# Side-chain choices for a minibinder against an amino acid transporter ATPase

A surface that mixes arginines, exposed hydrophobic side chains and glycines poses an awkward chemical problem: a binder has to cover the greasy patches while satisfying the charges and backbone groups beside them. Here that surface belongs to the ATP-binding protein of a branched-chain amino acid transport system from Streptosporangiales.

Target sequence: MNASQGKAPAALQVAGLGKSFMGVAALQDVDFTLTVGTILGLIGPNGSGKSTALDCMTGFVRPDSGRITLDGRSIFGKAPHTIARSGLARTFQTVRLYDELTLDEHIELALRGLTGAKRSRRGRRGRADLDRAMAWLTLFGLERLRAAPAGILSYGQKKLLTLASVLGAQPRIAMLDEPLAGVNPRVIDLIRDAVLQANEDGQTFLIIEHNVEFITTCCSSVVVLDAGRKLAEGPPSVIRDDPAVYEAFLGRKADHDED

Starting minibinder, 92 residues: KMTVDEFEDKIDKLFAYFEDNAYISSSDEKLDQVDKIFDLIREAYNDGTLSKEEAIFYLEIFGQAIINRYFDDDDEIQEFLNRFFDAYDSLN

Structure prediction before any mutation:
């Protein structure tokens, strides 16, 4: 309750979101709200529609139906560049595009892509963004490698580099796509601490994950997708105790072992 | 010389066409469409419609959108990366 006694405003509202690929429904009638200054976890088993929902919200995939608003303005069906300019930033899944660039060059180029949505005409915001990203890089222990090609980084270090760029940009919403996947516990701790610190400073997040400890320690709200539909929504404690959620994840774990 | 608005209209239509057809397209057809998208960005840069920074922004955001979902095979990915870096290098 910083500026008012009422509810914090919605940063993102998703209503009736639908998407099919070749007649197969990937999303059906998905609804949720992301509140300004909070961390929303979007979770579900493989094939639940999490990545499709992220792609639709960021304009990487055009949705078939529904509404998506950012700060009350529609971004439904908008092109990726329009949505990026509106202040919605996501992590990049393919770091190979930048492997030949130094860490410094990577951050500079990433920031240009991330801040194209709401650019300050004075230029001071661009320098401030760079200074913040470099401070995050230092906290991640990567400052000594700033002049080295990004391709020499481990997978976890590349994730930290990408996170430093997103956090430096201070977008309206930072969307992280499975930031913990494939990284060791030390990197997980660094990512968790950075997300919590940025959120304490007012950063709004949407985070796709399946790591239960991360969700329960970092998220104020959780949306669960299963088979393209919202199965549940609520605080982590409510989600943890929901038998339908447990059954959805338990069945997927058994299937995964047989794959 | 096209305007920025005309450029955005054209590239949005090219990307929408790609998105609508990629799942039923051969690798060569997908890469042909990628060429059209990247060539439009280069044309707009060479015409002076886009600054270097603007051209890189469009190349990056559309390149990420395309590679994110539509290329799975290692040979396809390498063919895409060759085109991306050819376009990127031509902007520098």
């Amino acid at each position: 309750m910083n500026a008012s006694q009422g509810k914090a405003p919605a940063a993102l509202q998703v209503a009736g979101l639908g998407k099919s690929f070749m007649g197969v429904a990937a999303l059906q009638d998905v609804d949720f709200t992301l509140t300004v200054g909070t961390i929303l976890g979007l979770i579900g088993p493989n094939g639940s529609g999490k990545s499709t929902a992220l792609d639709c919200m960021t304009g990487f995939v055009r949705p078939d139906s529904g509404r998506i608003t950012l700060d009350g303005r529609s971004i439904f069906g908008k092109a990726p560049h329009t949505i990026a300019r509106s202040g919605l930033a996501r992590t990049f899944q393919t770091v190979r595009l930048y492997d030949e660039l130094t860490l410094d060059e990577h951050i500079e180029l990433a920031l240009r892509g991330l801040t194209g949505a709401k650019r300050s005409r004075r230029g001071r915001r661009g320098r401030a963004d760079l200074d913040r990203a470099m401070a995050w890089l230092t906290l991640f222990g990567l400052e000594r490698l700033r002049a080295a090609p990004a391709g020499i980084l481990s997978y976890g270090q590349k994730k930290l580099l990408t996170l430093a760029s997103v956090l430096g940009a201070q977008p309206r919403i930072a969307m992280l796509d499975e930031p913990l996947a494939g990284v060791n516990p030390r990197v997980i701790d660094l990512i968790r601490d950075a997300v919590l610190q940025a959120n304490e400073d007012g950063q709004t997040f949407l985070i796709i994950e399946h790591n239960v400890e991360f969700i329960t320690t970092c998220c104020s709200s959780v949306v669960v997708l299963d088979a393209g539909r919202k199965l549940a929504e609520g605080p982590p404690s409510v989600i943890r105790d929901d038998p339908a959620v447990y059954e959805a994840f338990l069945g997927r774990k058994a299937d995964h072992d047989e794959d | 010389k096209m305007t920025v608005d005309e450029f955005e209209d054209k590239i949005d239509k090219l990307f929408a066409y790609f998105e609508d057809n990629a799942y039923i397209s051969s690798s060569d057809e997908k890469l042909d469409q990628v060429d059209k998208i990247f060539d439009l960005i280069r044309e707009a840069y060479n015409d002076g419609t886009l600054s270097k920074e603007e051209a890189i922004f469009y190349l990056e955001i559309f390149g990420q959108a395309i590679i994110n979902r539509y290329f799975d095979d290692d040979d396809e990915i390498q063919e895409f990366l060759n085109r991306f870096f050819d376009a990127y290098d031509s902007l520098n």

All structures and binding outcomes here are computed, and none is measured in an assay. Each round makes substitutions in the binder's best version so far, the baseline.

## Round 1: Gln8, Leu58 and Asp60

With glutamine in place of Glu8, leucine in place of Tyr58 and aspartate in place of Glu60, predicted affinity is far lower. In the baseline, Glu8 and Tyr58 both engage target His81 and Arg85, while Glu60 hydrogen-bonds to target Tyr98. The variant has no reliable pose, so lost charge, lost hydroxyl and shortened reach all remain suspects.

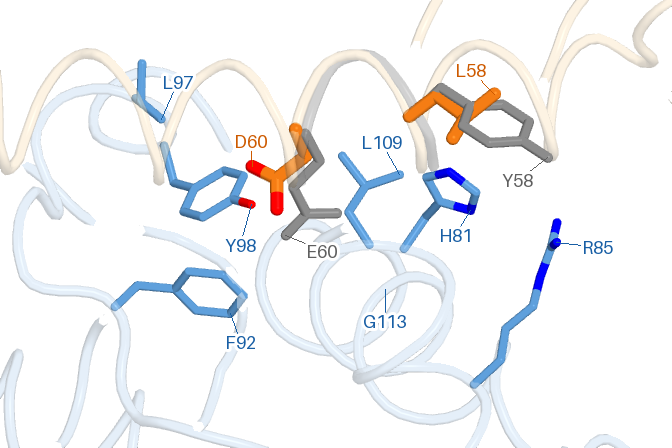
Asp60 and Leu58, overlaid on the earlier pose near target His81, Arg85 and Tyr98, with old side chains gray, new ones orange and target residues blue. In every panel, a dashed line is a polar contact in that particular model; a bond that most other predictions lack is treated as absent in the text.

## Round 2: Met64

Methionine in place of Gln64: essentially no change in predicted binding. This helix 3 side chain keeps target Phe92 and Leu97 and trades Phe60 for Tyr98. The extra hydrophobicity apparently just rearranges the packing, and Gln64 stays.

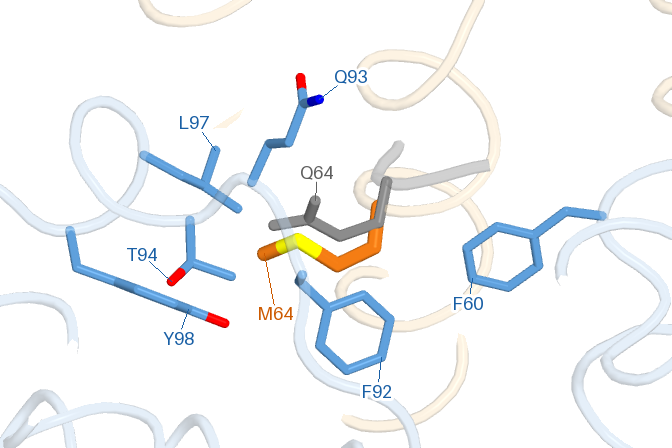
Methionine in place of Gln64, with target Phe60, Phe92, Leu97 and Tyr98.

## Round 3: Trp8

Tryptophan in place of Glu8 is predicted to be strongly unfavorable. The indole still lies against target His81 but cannot replace the salt bridge to target Arg85. Farther away, binder Asn68 loses target Asp55 and Phe60. Lost charge and added bulk could both contribute.

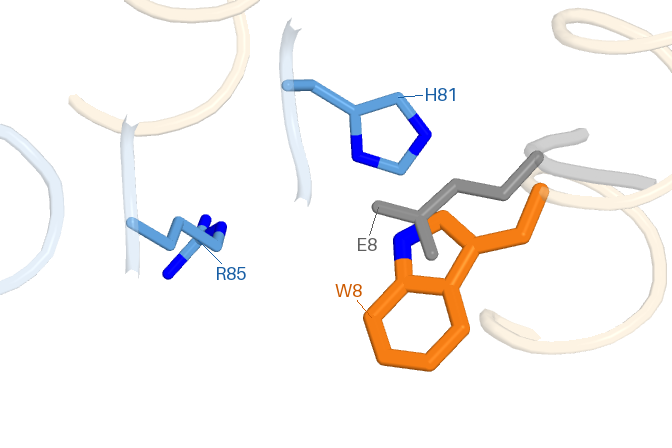
Tryptophan in place of Glu8, beside target His81 and Arg85.

## Round 4: Tyr15, Tyr57 and Trp84

Tyrosine in place of Phe15, tyrosine in place of Phe57 and tryptophan in place of Phe84 presumably make the binder inferior to the baseline. Tyr15 and Tyr57 add hydrogen bonds to the backbone of target Phe60 and His81, respectively, and Trp84 keeps target Leu97. However, position 57 gives up target Ala84 and Arg85 while picking up Ala117. That shift may outweigh the new bonds, though no substitution is isolated.

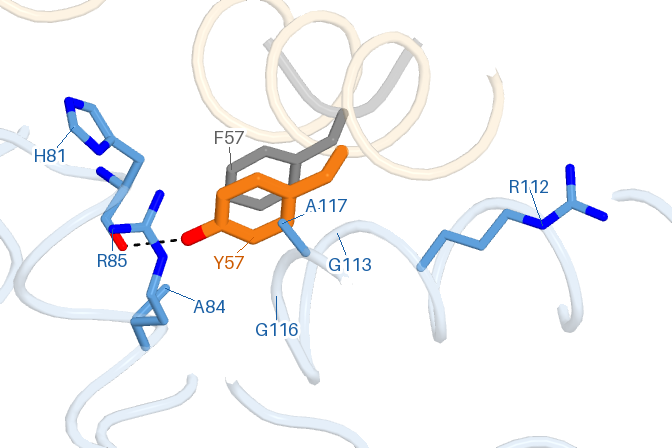
Tyrosine in place of Phe57, among target His81, Ala84, Arg85, Gly113 and Gly116.

## Round 5: Ser12, Asp53 and Phe70

The predicted outcome for serine in place of Asp12, aspartate in place of Glu53 and phenylalanine in place of Tyr70 is a large loss. In the baseline, Asp12 hydrogen-bonds to target His81, Glu53 pairs with target Arg112, and Tyr70 only grazes the target. Without a trustworthy pose for the variant, the contacts cannot assign blame.

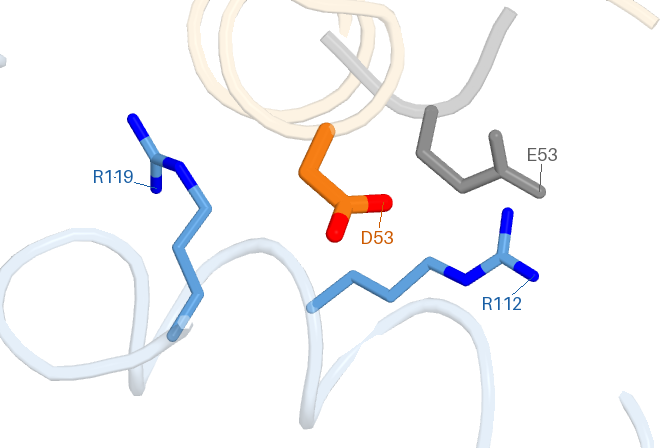
Aspartate in place of Glu53, with target Arg112 and Arg119.

## Round 6: Tyr12, Gln57 and Leu88

After putting tyrosine in place of Asp12, glutamine in place of Phe57 and leucine in place of Tyr88, computed affinity is much lower. Again no dependable pose emerges. Phe57 normally covers target Gly113 and Gly116, where the absence of side chains suits a flat ring. Glutamine may fit poorly there, but Asp12's bond to target His81 and Tyr88's packing against target Leu109 are also at stake.

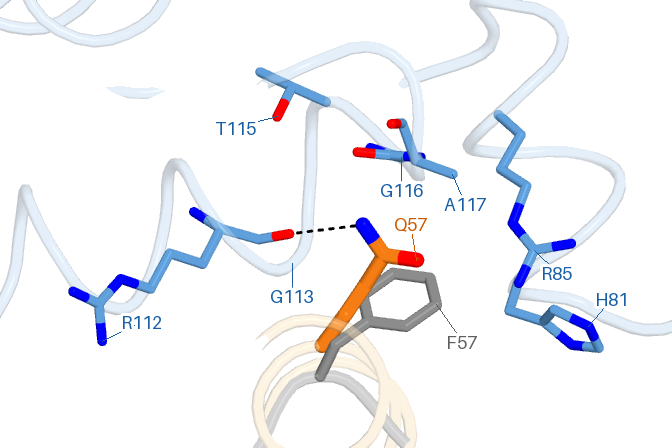
Glutamine in place of Phe57, near target His81, Arg85, Gly113 and Gly116.

## Round 7: Gln70

Glutamine in place of Tyr70: a worse binder, by prediction. The tyrosine only brushes target Phe60 and Val61, and glutamine makes no lasting contact. Binder Glu19 also loses target Arg62, so the ring may help position its surroundings.

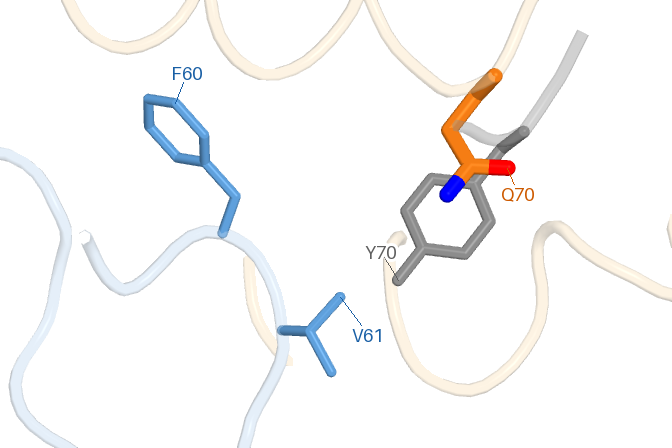
Glutamine in place of Tyr70, near target Phe60 and Val61.

## Round 8: Asn69

Asparagine in place of Arg69 has no clear effect on modelled binding. Arginine pairs with target Asp55, hydrogen-bonds to Thr52 and lies against Phe21 and Val61. Asparagine only hydrogen-bonds to Asp55, which suggests that the long, charged side chain contributes little overall. The baseline stands.

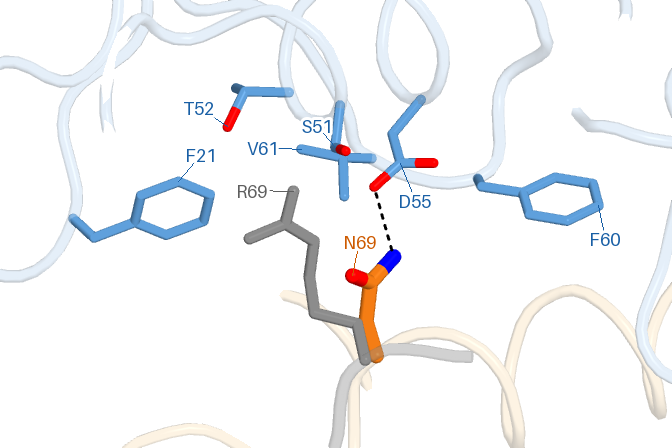
Asparagine in place of Arg69, with target Phe21, Thr52, Asp55 and Val61.

## Round 9: Trp23

Tryptophan in place of Tyr23 presumably leaves the binder on par with the baseline. Either ring at this loop position rests on target Phe21 and Met22. The larger one finds no new partner, and Tyr23 stays.

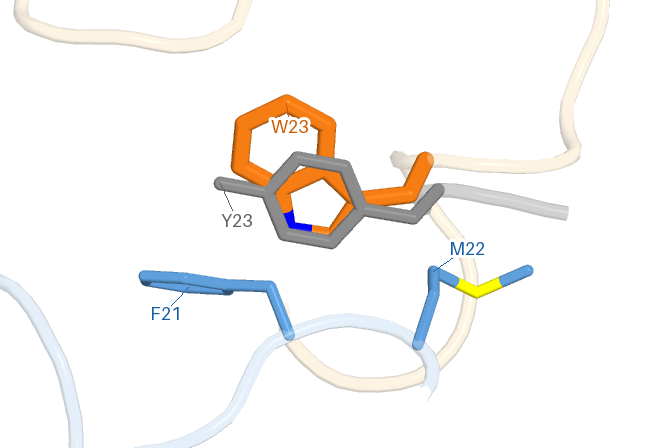
Tryptophan in place of Tyr23, against target Phe21 and Met22.

## Round 10: Gln19

The predicted outcome for glutamine in place of Glu19 is a gain. From helix 1, glutamate packs against target Val61 and engages Arg62 through both a salt bridge and a backbone hydrogen bond. Glutamine instead bonds to the backbone of target Gly59 and Phe60, and binder Tyr70 now bonds to that Phe60 backbone too. An amide can donate hydrogen bonds as well as accept them, which probably suits this loop better than a carboxylate. This becomes the baseline.

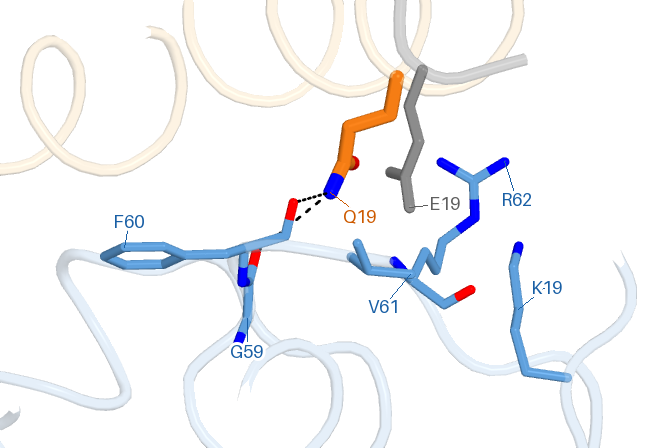
Glutamine in place of Glu19, beside target Gly59, Phe60, Val61 and Arg62.

## Round 11: Phe23, Tyr57 and His70

With phenylalanine in place of Tyr23, tyrosine in place of Phe57 and histidine in place of Tyr70, predicted affinity is far lower. Phe23 keeps target Phe21. Tyr57 again bonds to the backbone of target His81 and leaves Ala84 and Arg85, while His70 loses the bond to target Phe60. Both changes echo earlier setbacks, but their shares cannot be separated.

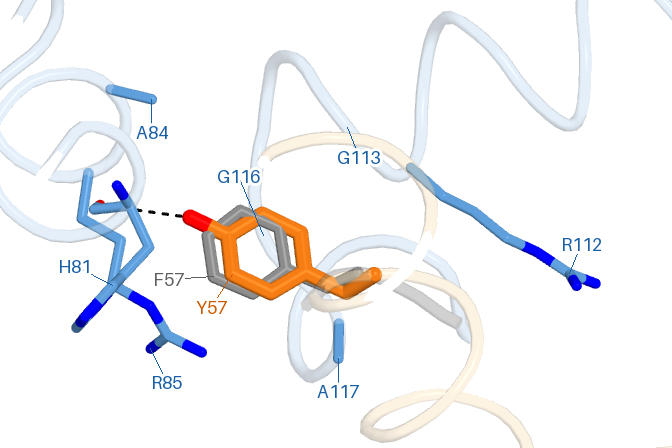
Tyrosine in place of Phe57, with target His81, Ala84, Arg85 and Arg112.

## Round 12: Thr68

Threonine in place of Asn68: about the same predicted binding. Packing against target Phe60 survives, while the hydrogen bond to target Asp55 disappears and so seems dispensable. Asn68 stays.

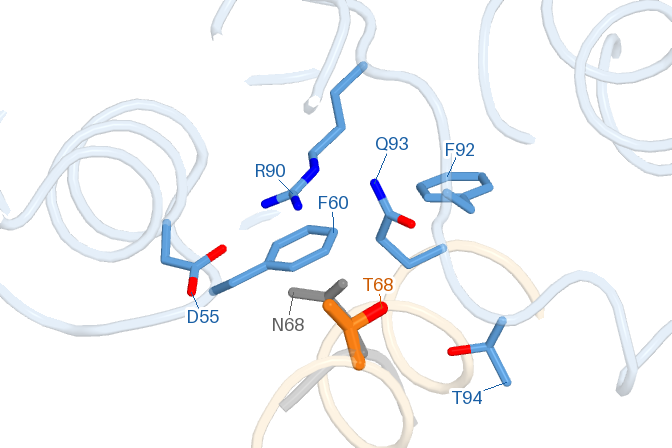
Threonine in place of Asn68, near target Asp55 and Phe60.

## Round 13: Glu20, Gly53 and Lys69

Glutamate in place of Asp20, glycine in place of Glu53 and lysine in place of Arg69 are together predicted to be unfavorable. Position 20 loses its salt bridge to target Arg62, and position 53 loses its current partner, target Arg122. Lys69 still pairs with target Asp55. The broken ion pairs are plausible causes, as is glycine's tendency to loosen a helix.

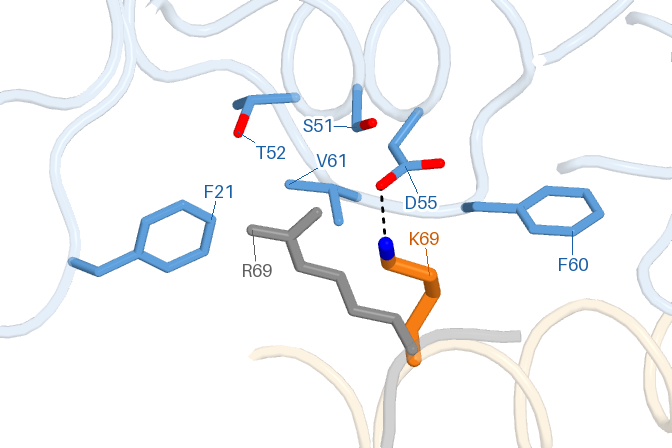
Lysine in place of Arg69, with target Phe21, Asp55, Phe60 and Val61.

## Round 14: Asp53, Ala69 and Val81

Aspartate in place of Glu53, alanine in place of Arg69 and valine in place of Leu81 presumably make the binder superior to the baseline. The shorter acid exchanges target Arg122 for salt bridges to Arg112 and Arg121. Ala69 gives up the ion pair with target Asp55, and binder Tyr70 settles against target Phe60. On helix 4, Val81 packs against target Leu97, whereas leucine only skimmed Arg96.

All three are carried forward, with the credit shared. Asp53 also appears in round 5, so its value may depend on the accompanying substitutions.

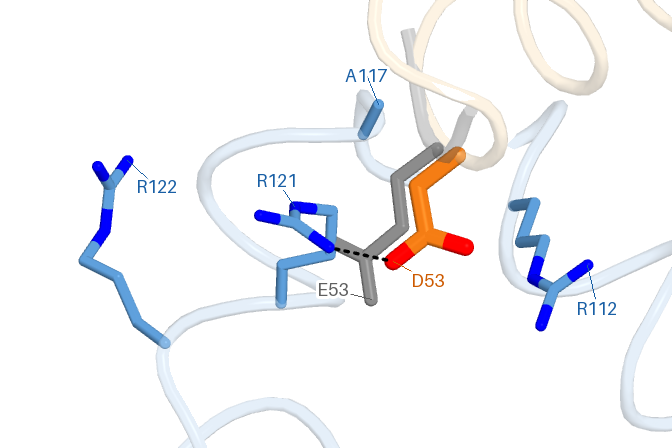
Aspartate in place of Glu53, among target Arg112, Arg121 and Arg122.

## Round 15: Thr68

The predicted outcome for threonine in place of Asn68, on the updated baseline, is a wash. This time the hydrogen bond lost is to the backbone of target Gln93. Packing against target Phe60 persists, and binder Asp74 gains a salt bridge to target Arg96, possibly compensating. Asn68 remains.

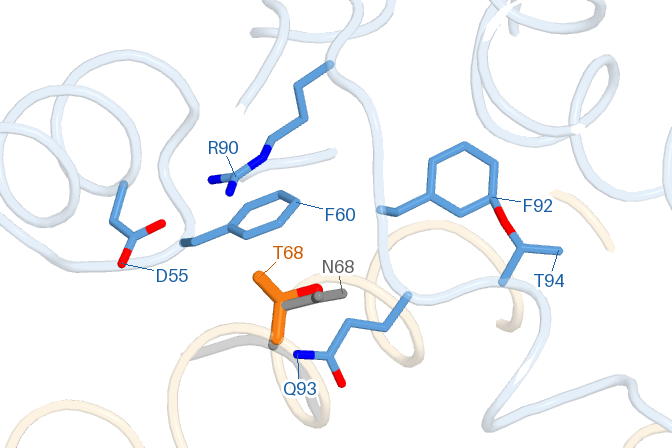
Threonine in place of Asn68, near target Phe60 and Gln93.

## Round 16: Glu12, Val60 and Glu64

With glutamate in place of Asp12, valine in place of Glu60 and glutamate in place of Gln64, computed affinity is about the same. Glu12 keeps the hydrogen bond to target His81. Val60 retains target Leu109 and Gly113 but loses Tyr98, which Glu64 still hydrogen-bonds to and now also packs against, perhaps making up the difference. None is carried forward.

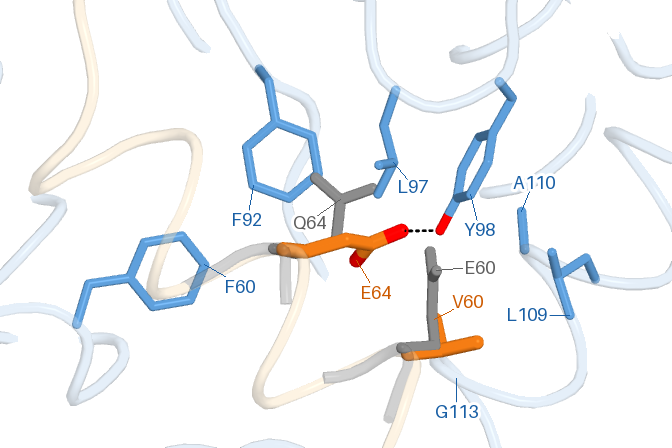
Glutamate in place of Gln64 and valine in place of Glu60, with target Phe92, Tyr98, Leu109 and Gly113.

## What this target wants from a binder

The best design comes from round 14 and carries Gln19, Asp53, Ala69 and Val81. Its interface is modelled with confidence, and it is predicted to bind far better than the start.

Final sequence: KMTVDEFEDKIDKLFAYFQDNAYISSSDEKLDQVDKIFDLIREAYNDGTLSKDEAIFYLEIFGQAIINAYFDDDDEIQEFVNRFFDAYDSLN

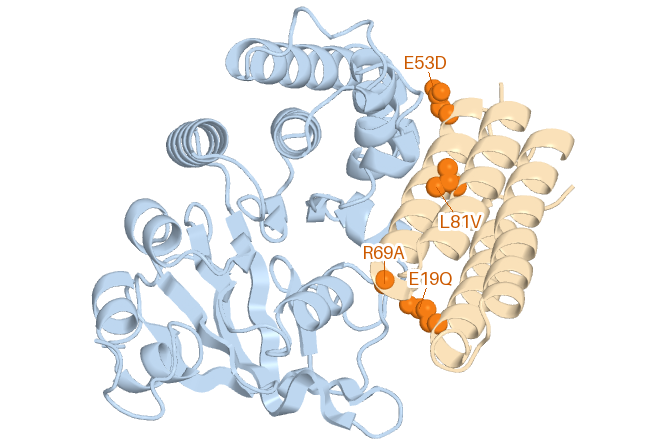
The final complex, with the target pale blue, the binder pale orange and side chains that differ from the start as orange spheres.

The predictions favor a hydrophobic center, with binder Phe57 over target Gly113 and Gly116, Ile61 against target Pro80 and His81, and helix 4's Phe80, Val81, Phe84 and Phe85 around target Leu97. Around it, they favor acids at binder positions 8, 20 and 53, facing target Arg85, Arg62 and the Arg112/Arg121 pair, with another at 12 for target His81. Much of this rests on modelled contacts and grouped substitutions.

Single substitutions give firmer evidence. At the target's Gly59–Phe60 loop, the predictions prefer glutamine to glutamate at binder position 19, and tyrosine to glutamine at 70. Binder positions 23, 64 and 68 tolerate some variation, and 69 needs no positive charge.

The predictions argue against tryptophan at position 8 and against removing Tyr70. Every variant that replaces Phe57 also fares worse, though that change is never tested alone.